Researcher: The target is calmodulin from Anaeramoeba flamelloides, possibly a single domain of it: MSTGPTDEELKKAFDLIDTDGNGTLDETEIKKLFAQFGQELTDEEYKQMMSEVDTDGNGVIDFDEFKRMFRD

The starting design is an 89-residue minibinder: DDEELKAIIKLIEEHIERIEREKDEGEFDFERAIYEFNFLVSVAREIIKRFGASPKAIRMIYKLLLKFAILILMAYIERVFEREKAANQ

Folding the sequences together gives this model.
């Protein structure tokens, strides 16, 4: 059953991070996630992270991009 | 320089595999996972600062660290829902 994250599990995590409920994860929400675990992500680090994850280049992570991190 | 970057990437990947397994088996230790996350972030930052890194390596490192953070969050959500499920029997 739990052989890896399901779309449902990923959606629940996505929605928890997406505090605005706008369907995308922005810089503030990602930095907040890291801060919850004790790490302050710098603007440069966020930018580097996003250049790999954000395939649209629009500066945010949508749910399809979020899922790809776990499927590839 | 290049070997250190390959080593930290492999180390992060190994930690991800372990916490995925622990999550699936119900053996997830949040204090350990958070400690390991902080350790990996700190080591990665130091290696990048000290030895430099290609843009590709930096992007991979931070993608993996984000994945790690999300896995901790998913384990937390699972525990909360399991408690609610048991309470609603």
């Amino acid at each position: 059953m739990s052989t890896g994250p399901t779309d449902e599990e990923l959606k629940k995590a996505f929605d928890l991070i997406d505090t605005d409920g706008n369907g995308t994860l922005d810089e503030t929400e990602i930095k907040k996630l890291f801060a919850q675990f004790g790490q302050e992500l710098t603007d440069e680090e966020y930018k580097q992270m996003m250049s790999e994850v954000d395939t649209d280049g629009n500066g945010v992570i949508d749910f399809d991009e979020f899922k790809r991190m776990f499927r590839d | 320089d290049d070997e250190e970057l390959k080593a930290i990437i492999k180390l992060i990947e190994e930690h991800i595999e372990r916490i995925e397994r622990e999550k699936d088996e119900g053996e997830f230790d949040f204090e350990r996972a958070i400690y390991e996350f902080n350790f990996l972030v700190s080591v990665a930052r130091e290696i990048i600062k000290r030895f430099g890194a290609s843009p590709k390596a930096i992007r991979m490192i931070y993608k993996l660290l984000l994945k790690f953070a999300i896995l901790i969050l998913m384990a937390y959500i699972e525990r909360v829902f399991e408690r609610e499920k048991a309470a609603n029997q």

How does it sit?

Modeller: The structures and binding effects here all come from computation, not measurement. The binder's third helix lays Leu66, Ala69, Ile70, Leu73 and Met74 along a hydrophobic target surface that includes Leu33, Phe34, Phe37, Met69 and Phe70. From its second helix, Phe37 meets the target's Phe34 and Phe37, while Asn38 and Arg45 hydrogen-bond to the loop around target Gln39.

Researcher: The first trial mutates the binder's Arg59 to Lys, Lys67 to Asp, Met74 to Ala and Phe81 to Ile. What happens?

Modeller: Predicted binding is weaker, so the start remains the working design. Lys59 lacks arginine's salt bridge to target Glu52, and Asp67 only grazes target Phe70. Ala74 keeps target Pro5 but no longer reaches Glu9, Leu10 or Phe70. Any of these losses could contribute.

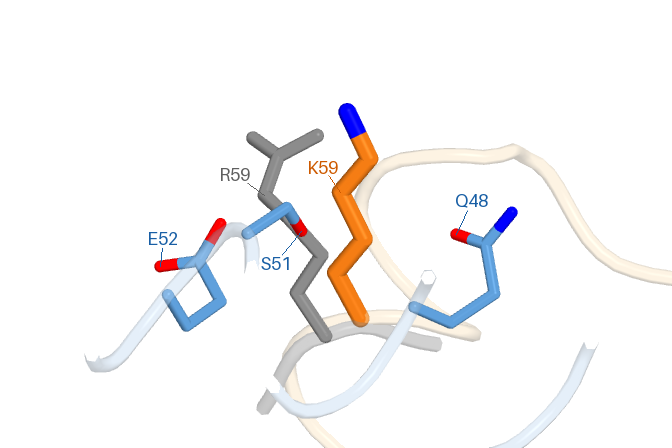
Arg59 to Lys beside target Gln48, Ser51 and Glu52, with the old side chain gray, the new one orange and target residues blue. Only one of the repeated predictions is pictured each time, with dashes for its possible hydrogen bonds; the text follows the consensus of the predictions, so the two can differ.

Researcher: What about Asn38 to Leu, Tyr62 to Asn, Lys63 to Met and Ile72 to Phe?

Modeller: This set is predicted to diminish binding. Leucine's side chain cannot make Asn38's hydrogen bonds to target Gln39 and the Phe37 backbone. Asn62 loses the bond to target Glu45, and Met63 trades target Glu52 for Met49. The binder's own Phe37 also loses its contacts.

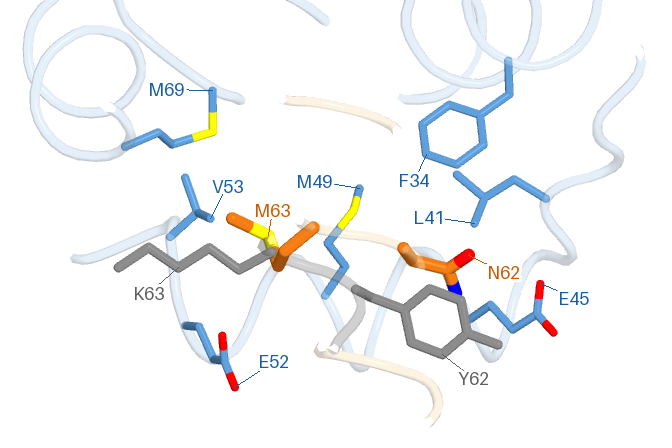
Lys63 to Met and Tyr62 to Asn, with target Phe34, Leu41, Glu45, Met49, Glu52, Val53 and Met69.

Researcher: And Phe37 to Asp, Arg45 to Asn, Ile77 to Lys and Glu78 to Arg?

Modeller: Predicted binding is far weaker, and the binder cannot be placed reliably, so the new contacts are unknown. Phe37 and Ile77 covered largely hydrophobic target surface, where charges would plausibly be costly. Arg45's salt bridge to target Glu45 also needs a charge that asparagine lacks.

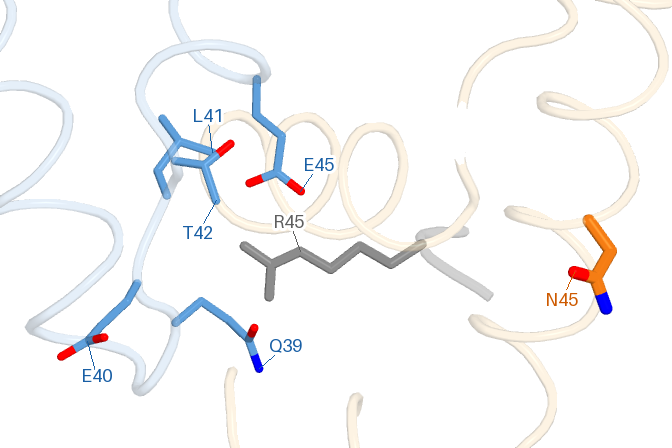
Arg45 to Asn, overlaid on the earlier pose, with target Gln39, Glu40, Leu41, Thr42 and Glu45.

Researcher: How do Ser42 to Asn, Glu46 to Arg, Ser54 to Asn and Arg59 to Asn fare?

Modeller: They are predicted to boost binding, and all four enter the working design. Asn59 stays against target Gln48, Ser51 and Glu52 without the salt bridge, so that bridge seems dispensable. Binder Tyr62 takes over from Ile58 in touching target Gln48. The other mutated positions make little or no contact, leaving the gain without a clear explanation.

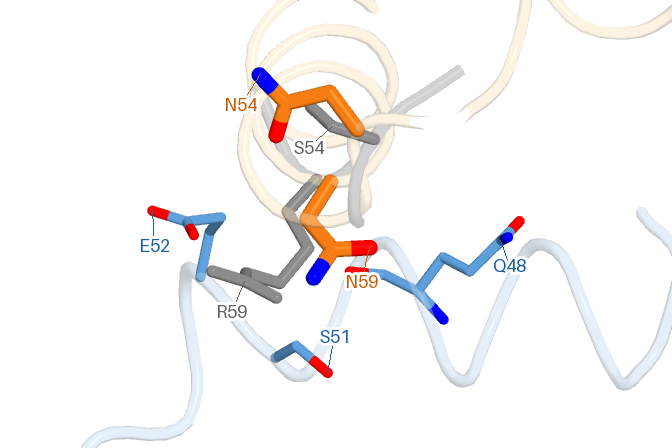
Arg59 to Asn and Ser54 to Asn, with target Gln48, Ser51 and Glu52.

Researcher: What of Leu71 to Ile, Leu73 to Glu and Glu78 to Asp?

Modeller: Predicted binding is about the same, so the working design stays. Glu73 gives up target Ala13 and Leu33 but hydrogen-bonds to Gln36, which may compensate. Ile71 keeps target Phe70, and Asp78 still puts a negative charge near target Glu9.

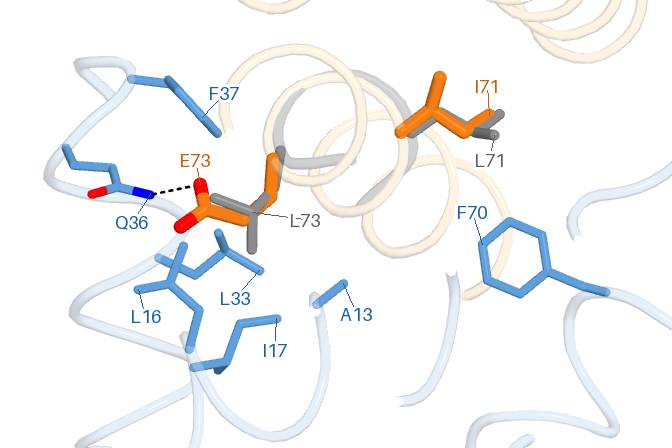
Leu73 to Glu and Leu71 to Ile, with target Ala13, Leu16, Ile17, Leu33, Gln36, Phe37 and Phe70.

Researcher: Suppose we mutate Ile34 to Val, Phe37 to Met, Asn38 to Val and Ile70 to Glu.

Modeller: That is predicted to diminish binding sharply, and no trustworthy arrangement of the complex emerges. Ile70 sat against target Phe66 and Phe70, where a carboxylate would probably lose water without finding a partner. But Phe37's ring and Asn38's hydrogen-bonding group go too, so the cause is unresolved.

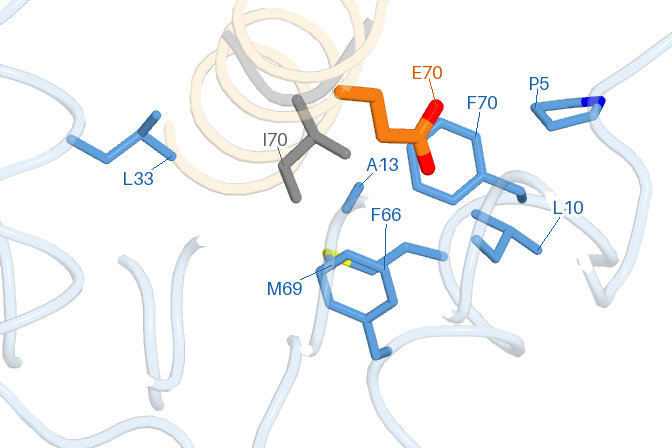
Ile70 to Glu, overlaid on the earlier pose, with target Pro5, Leu10, Ala13, Leu33, Phe66, Met69 and Phe70.

Researcher: What follows from Phe37 to Ser, Lys56 to Arg, Leu65 to Phe and Phe81 to Tyr?

Modeller: Weaker predicted binding. Ser37 loses the ring's contacts with target Phe34, Phe37 and Gln39, a plausible cost, and Tyr81 leaves target Lys12. Phe65 meets target Phe34 as leucine did, while Arg56 remains marginal.

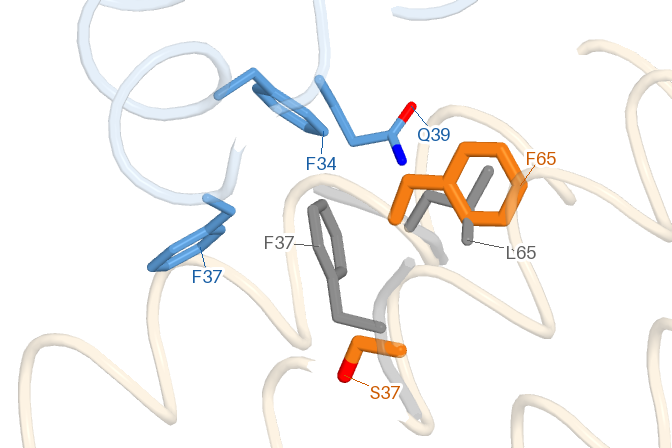
Phe37 to Ser and Leu65 to Phe, with target Phe34, Phe37 and Gln39.

Researcher: How about Ile58 to Phe, Met60 to Leu, Tyr62 to Phe and Leu66 to His?

Modeller: Predicted binding becomes much weaker, even though Phe58 gains contact with target Glu44, Glu45 and Gln48. His66 keeps leucine's neighbours, target Ile30, Phe34, Met49 and Met69, but a polar ring probably suits that greasy pocket poorly. Phe62 also lacks the hydroxyl that bonded to target Glu45, while Leu60 changes little.

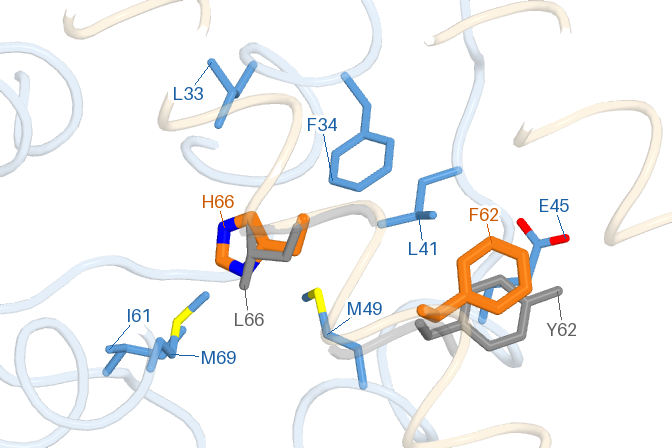
Leu66 to His and Tyr62 to Phe, with target Leu33, Phe34, Leu41, Glu45, Met49, Ile61 and Met69.

Researcher: And Asn38 to Pro, Lys67 to Val, Met74 to Arg and Phe81 to Asn?

Modeller: Together they are predicted to diminish binding greatly. Pro38 loses the hydrogen bonds to the target and may distort its helix. Val67 drops the bond that Lys67 makes to the target's Met69 backbone in the working design. Arg74 retains only target Pro5, and Asn81 leaves target Lys12.

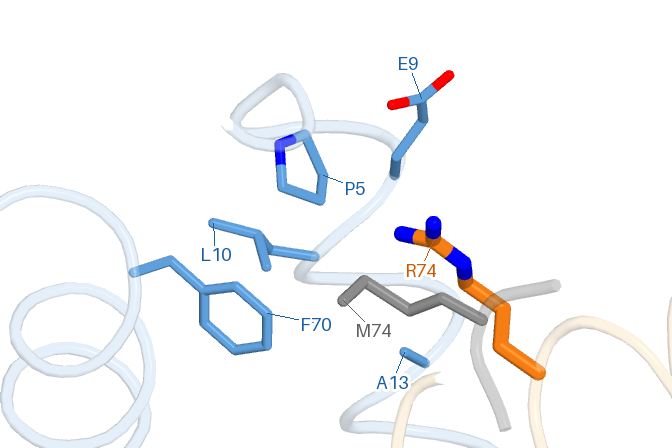
Met74 to Arg, with target Pro5, Glu9, Leu10, Ala13 and Phe70.

Researcher: What do Ile34 to Met, Asn38 to Val, Lys67 to Leu and Met74 to Asn do?

Modeller: They leave predicted binding far weaker. Met34 still touches target Phe37, but positions 38 and 67 again lose their hydrogen bonds, a shared feature that may matter. Asn74 exchanges methionine's broad contact for a bond to the target's Glu9 backbone, and binder Lys23 loses its salt bridge to that residue.

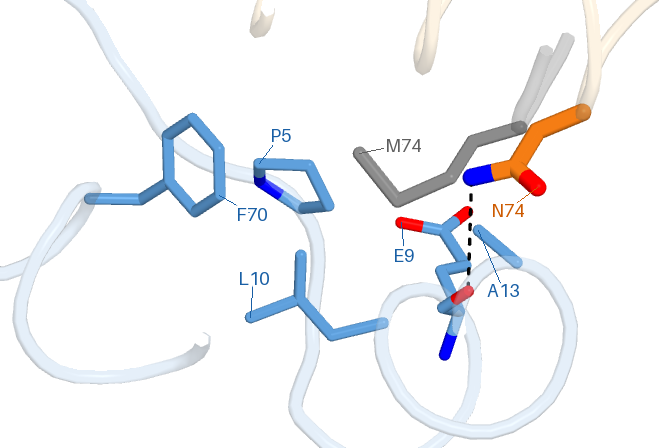
Met74 to Asn, with target Pro5, Glu9, Leu10, Ala13 and Phe70.

Researcher: Take Ile34 to Val, Asn38 to His, Lys67 to Asn and Ile72 to Glu.

Modeller: Predicted binding is weaker. His38 bonds to target Gln39 but not to the Phe37 backbone, while Asn67 preserves the bond to target Met69. Val34 and Glu72 both still touch target Phe37, though a negative charge against that ring is probably a poor match.

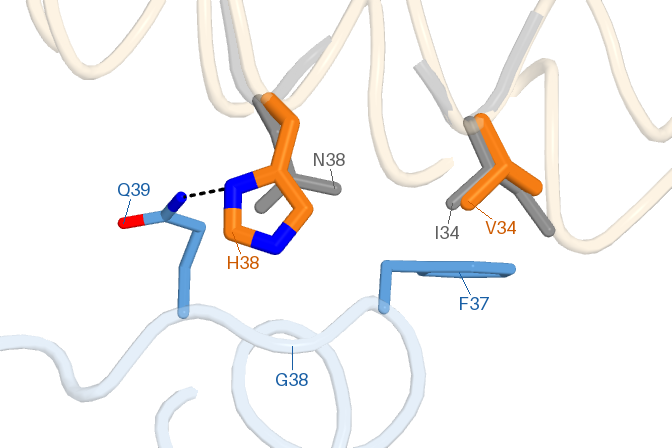
Asn38 to His and Ile34 to Val, with target Phe37, Gly38 and Gln39.

Researcher: What about Phe37 to Trp, Ile58 to Glu, Leu73 to Phe and Phe81 to Arg?

Modeller: There is no clear change in predicted binding, and none is kept. Trp37 preserves phenylalanine's contacts, suggesting that either ring serves. Phe73 additionally reaches target Gln36 and Phe37, and Glu58 bonds to target Gln48. Arg81 brings a positive charge near target Lys12, perhaps offsetting those gains.

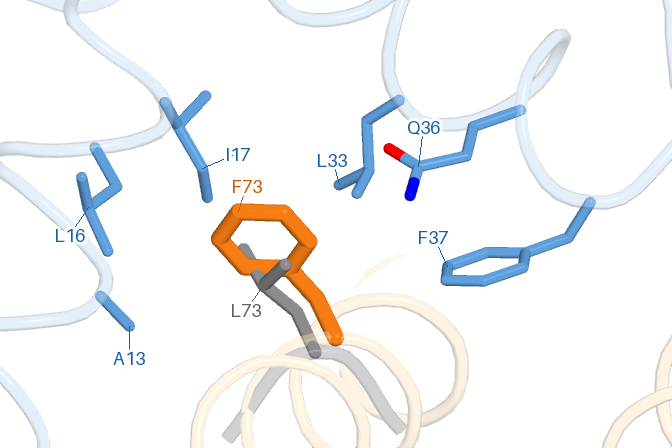
Leu73 to Phe, with target Ala13, Leu16, Ile17, Leu33, Gln36 and Phe37.

Researcher: And Arg45 to Ser, Leu71 to Met, Leu73 to Ile and Met74 to Ser?

Modeller: Predicted binding holds roughly level, so the working design stands. Ser45 loses arginine's salt bridge and hydrogen bonds, Ser74 only brushes the target, and Ile73 trades target Leu16 and Ile17 for Phe37. Possibly in compensation, Met71 reaches target Pro5 and binder Glu20 bonds to target Ser2 and Gly4. Neither Arg45 nor Met74 appears essential.

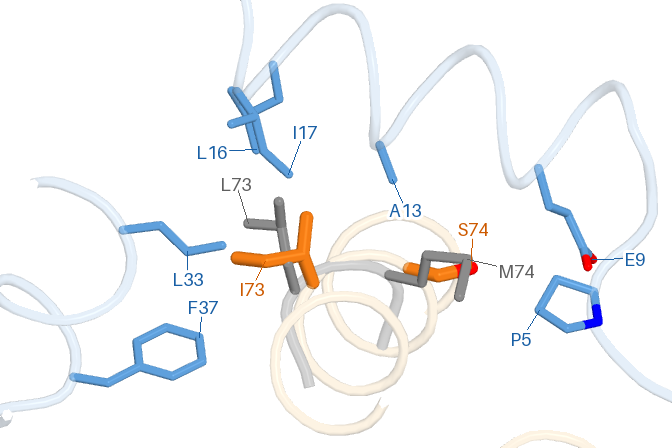
Leu73 to Ile and Met74 to Ser, with target Pro5, Glu9, Ala13, Leu16, Ile17, Leu33 and Phe37.

Researcher: How do Tyr62 to Asn, Leu65 to Phe and Leu71 to Met compare?

Modeller: Predicted binding is essentially unchanged, and they are set aside. Asn62 hydrogen-bonds to target Gln48 instead of Glu45, Phe65 keeps target Phe34, and Met71 adds target Pro5. Asn62 and Phe65 each appeared in an earlier setback, which suggests their companions mattered there.

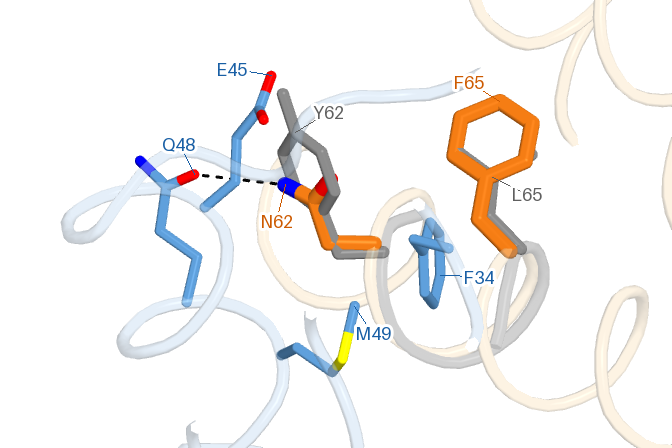
Tyr62 to Asn and Leu65 to Phe, with target Phe34, Glu45, Gln48 and Met49.

Researcher: What happens with Glu20 to Val, Ala69 to Leu and Leu71 to Tyr?

Modeller: These are predicted to leave binding about where it was, so the working design stays. Leu69 adds target Phe34 and Tyr71 adds target Pro5, while Val20 makes no lasting contact. Binder Leu66 loses target Ile30 and Met74 loses target Ala13, so the extra bulk may merely redistribute the packing.

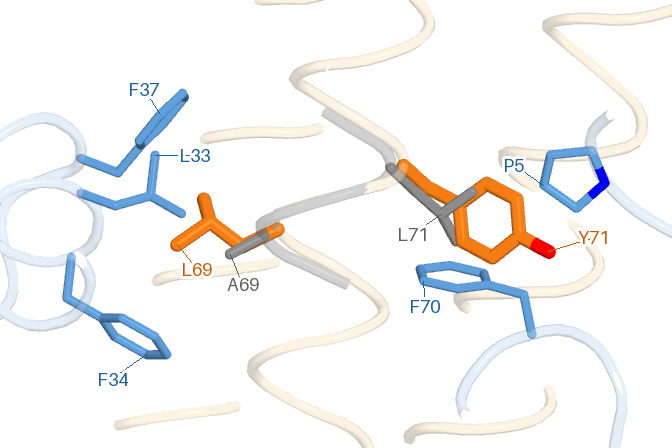
Ala69 to Leu and Leu71 to Tyr, with target Pro5, Leu33, Phe34, Phe37 and Phe70.

Researcher: And Glu20 to Gln, Leu71 to Met and Met74 to Ile?

Modeller: Predicted binding is stronger, and all three join the working design. Gln20 settles against target Thr3 and Gly4, and Met71 moves from target Phe70 to Pro5. Ile74 keeps target Pro5, Glu9 and Ala13 while releasing Leu10 and Phe70. A neutral residue at 20 and a compact hydrophobic one at 74 may suit this end of the acidic target. Met71 also appeared in trials with no gain, and no mutation can be credited alone.

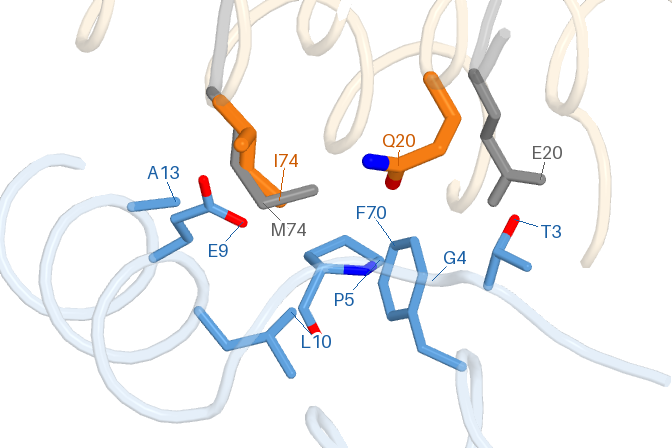
Met74 to Ile and Glu20 to Gln, with target Thr3, Gly4, Pro5, Glu9, Leu10, Ala13 and Phe70.

Researcher: Which design is best overall?

Modeller: That last one, with stronger predicted binding than the start and a confidently modelled interface. It carries Gln20, Asn42, Arg46, Asn54, Asn59, Met71 and Ile74: DDEELKAIIKLIEEHIERIQREKDEGEFDFERAIYEFNFLVNVARRIIKRFGANPKAINMIYKLLLKFAIMILIAYIERVFEREKAANQ

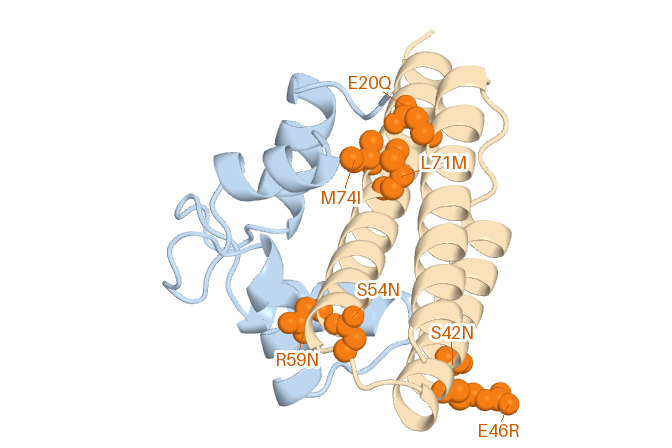
The final complex, with the target pale blue, the binder pale orange and side chains that differ from the start as orange spheres.

Researcher: What does this target want from a binder?

Modeller: Mutations always came in groups, so these are inferences. The predictions favor a hydrophobic centre: binder Leu66 among target Ile30, Phe34, Met49 and Met69, Ile70 against target Phe66 and Phe70, and an aromatic ring at binder position 37 against target Phe34 and Phe37. Around it, they favor Asn38 bonding to target Gln39 and the nearby backbone, and Lys67 reaching the target's Met69 backbone. Every set replacing either had weaker predicted binding.

Binder positions 45, 62, 71 and 73 look more tolerant. Toward the edges, the predictions favor the combination containing neutral, polar Gln20 and Asn59 with nonpolar Met71 and Ile74. They argue against polar or charged side chains at binder positions 37, 66 and 70, and against giving up Asn38's hydrogen bonds.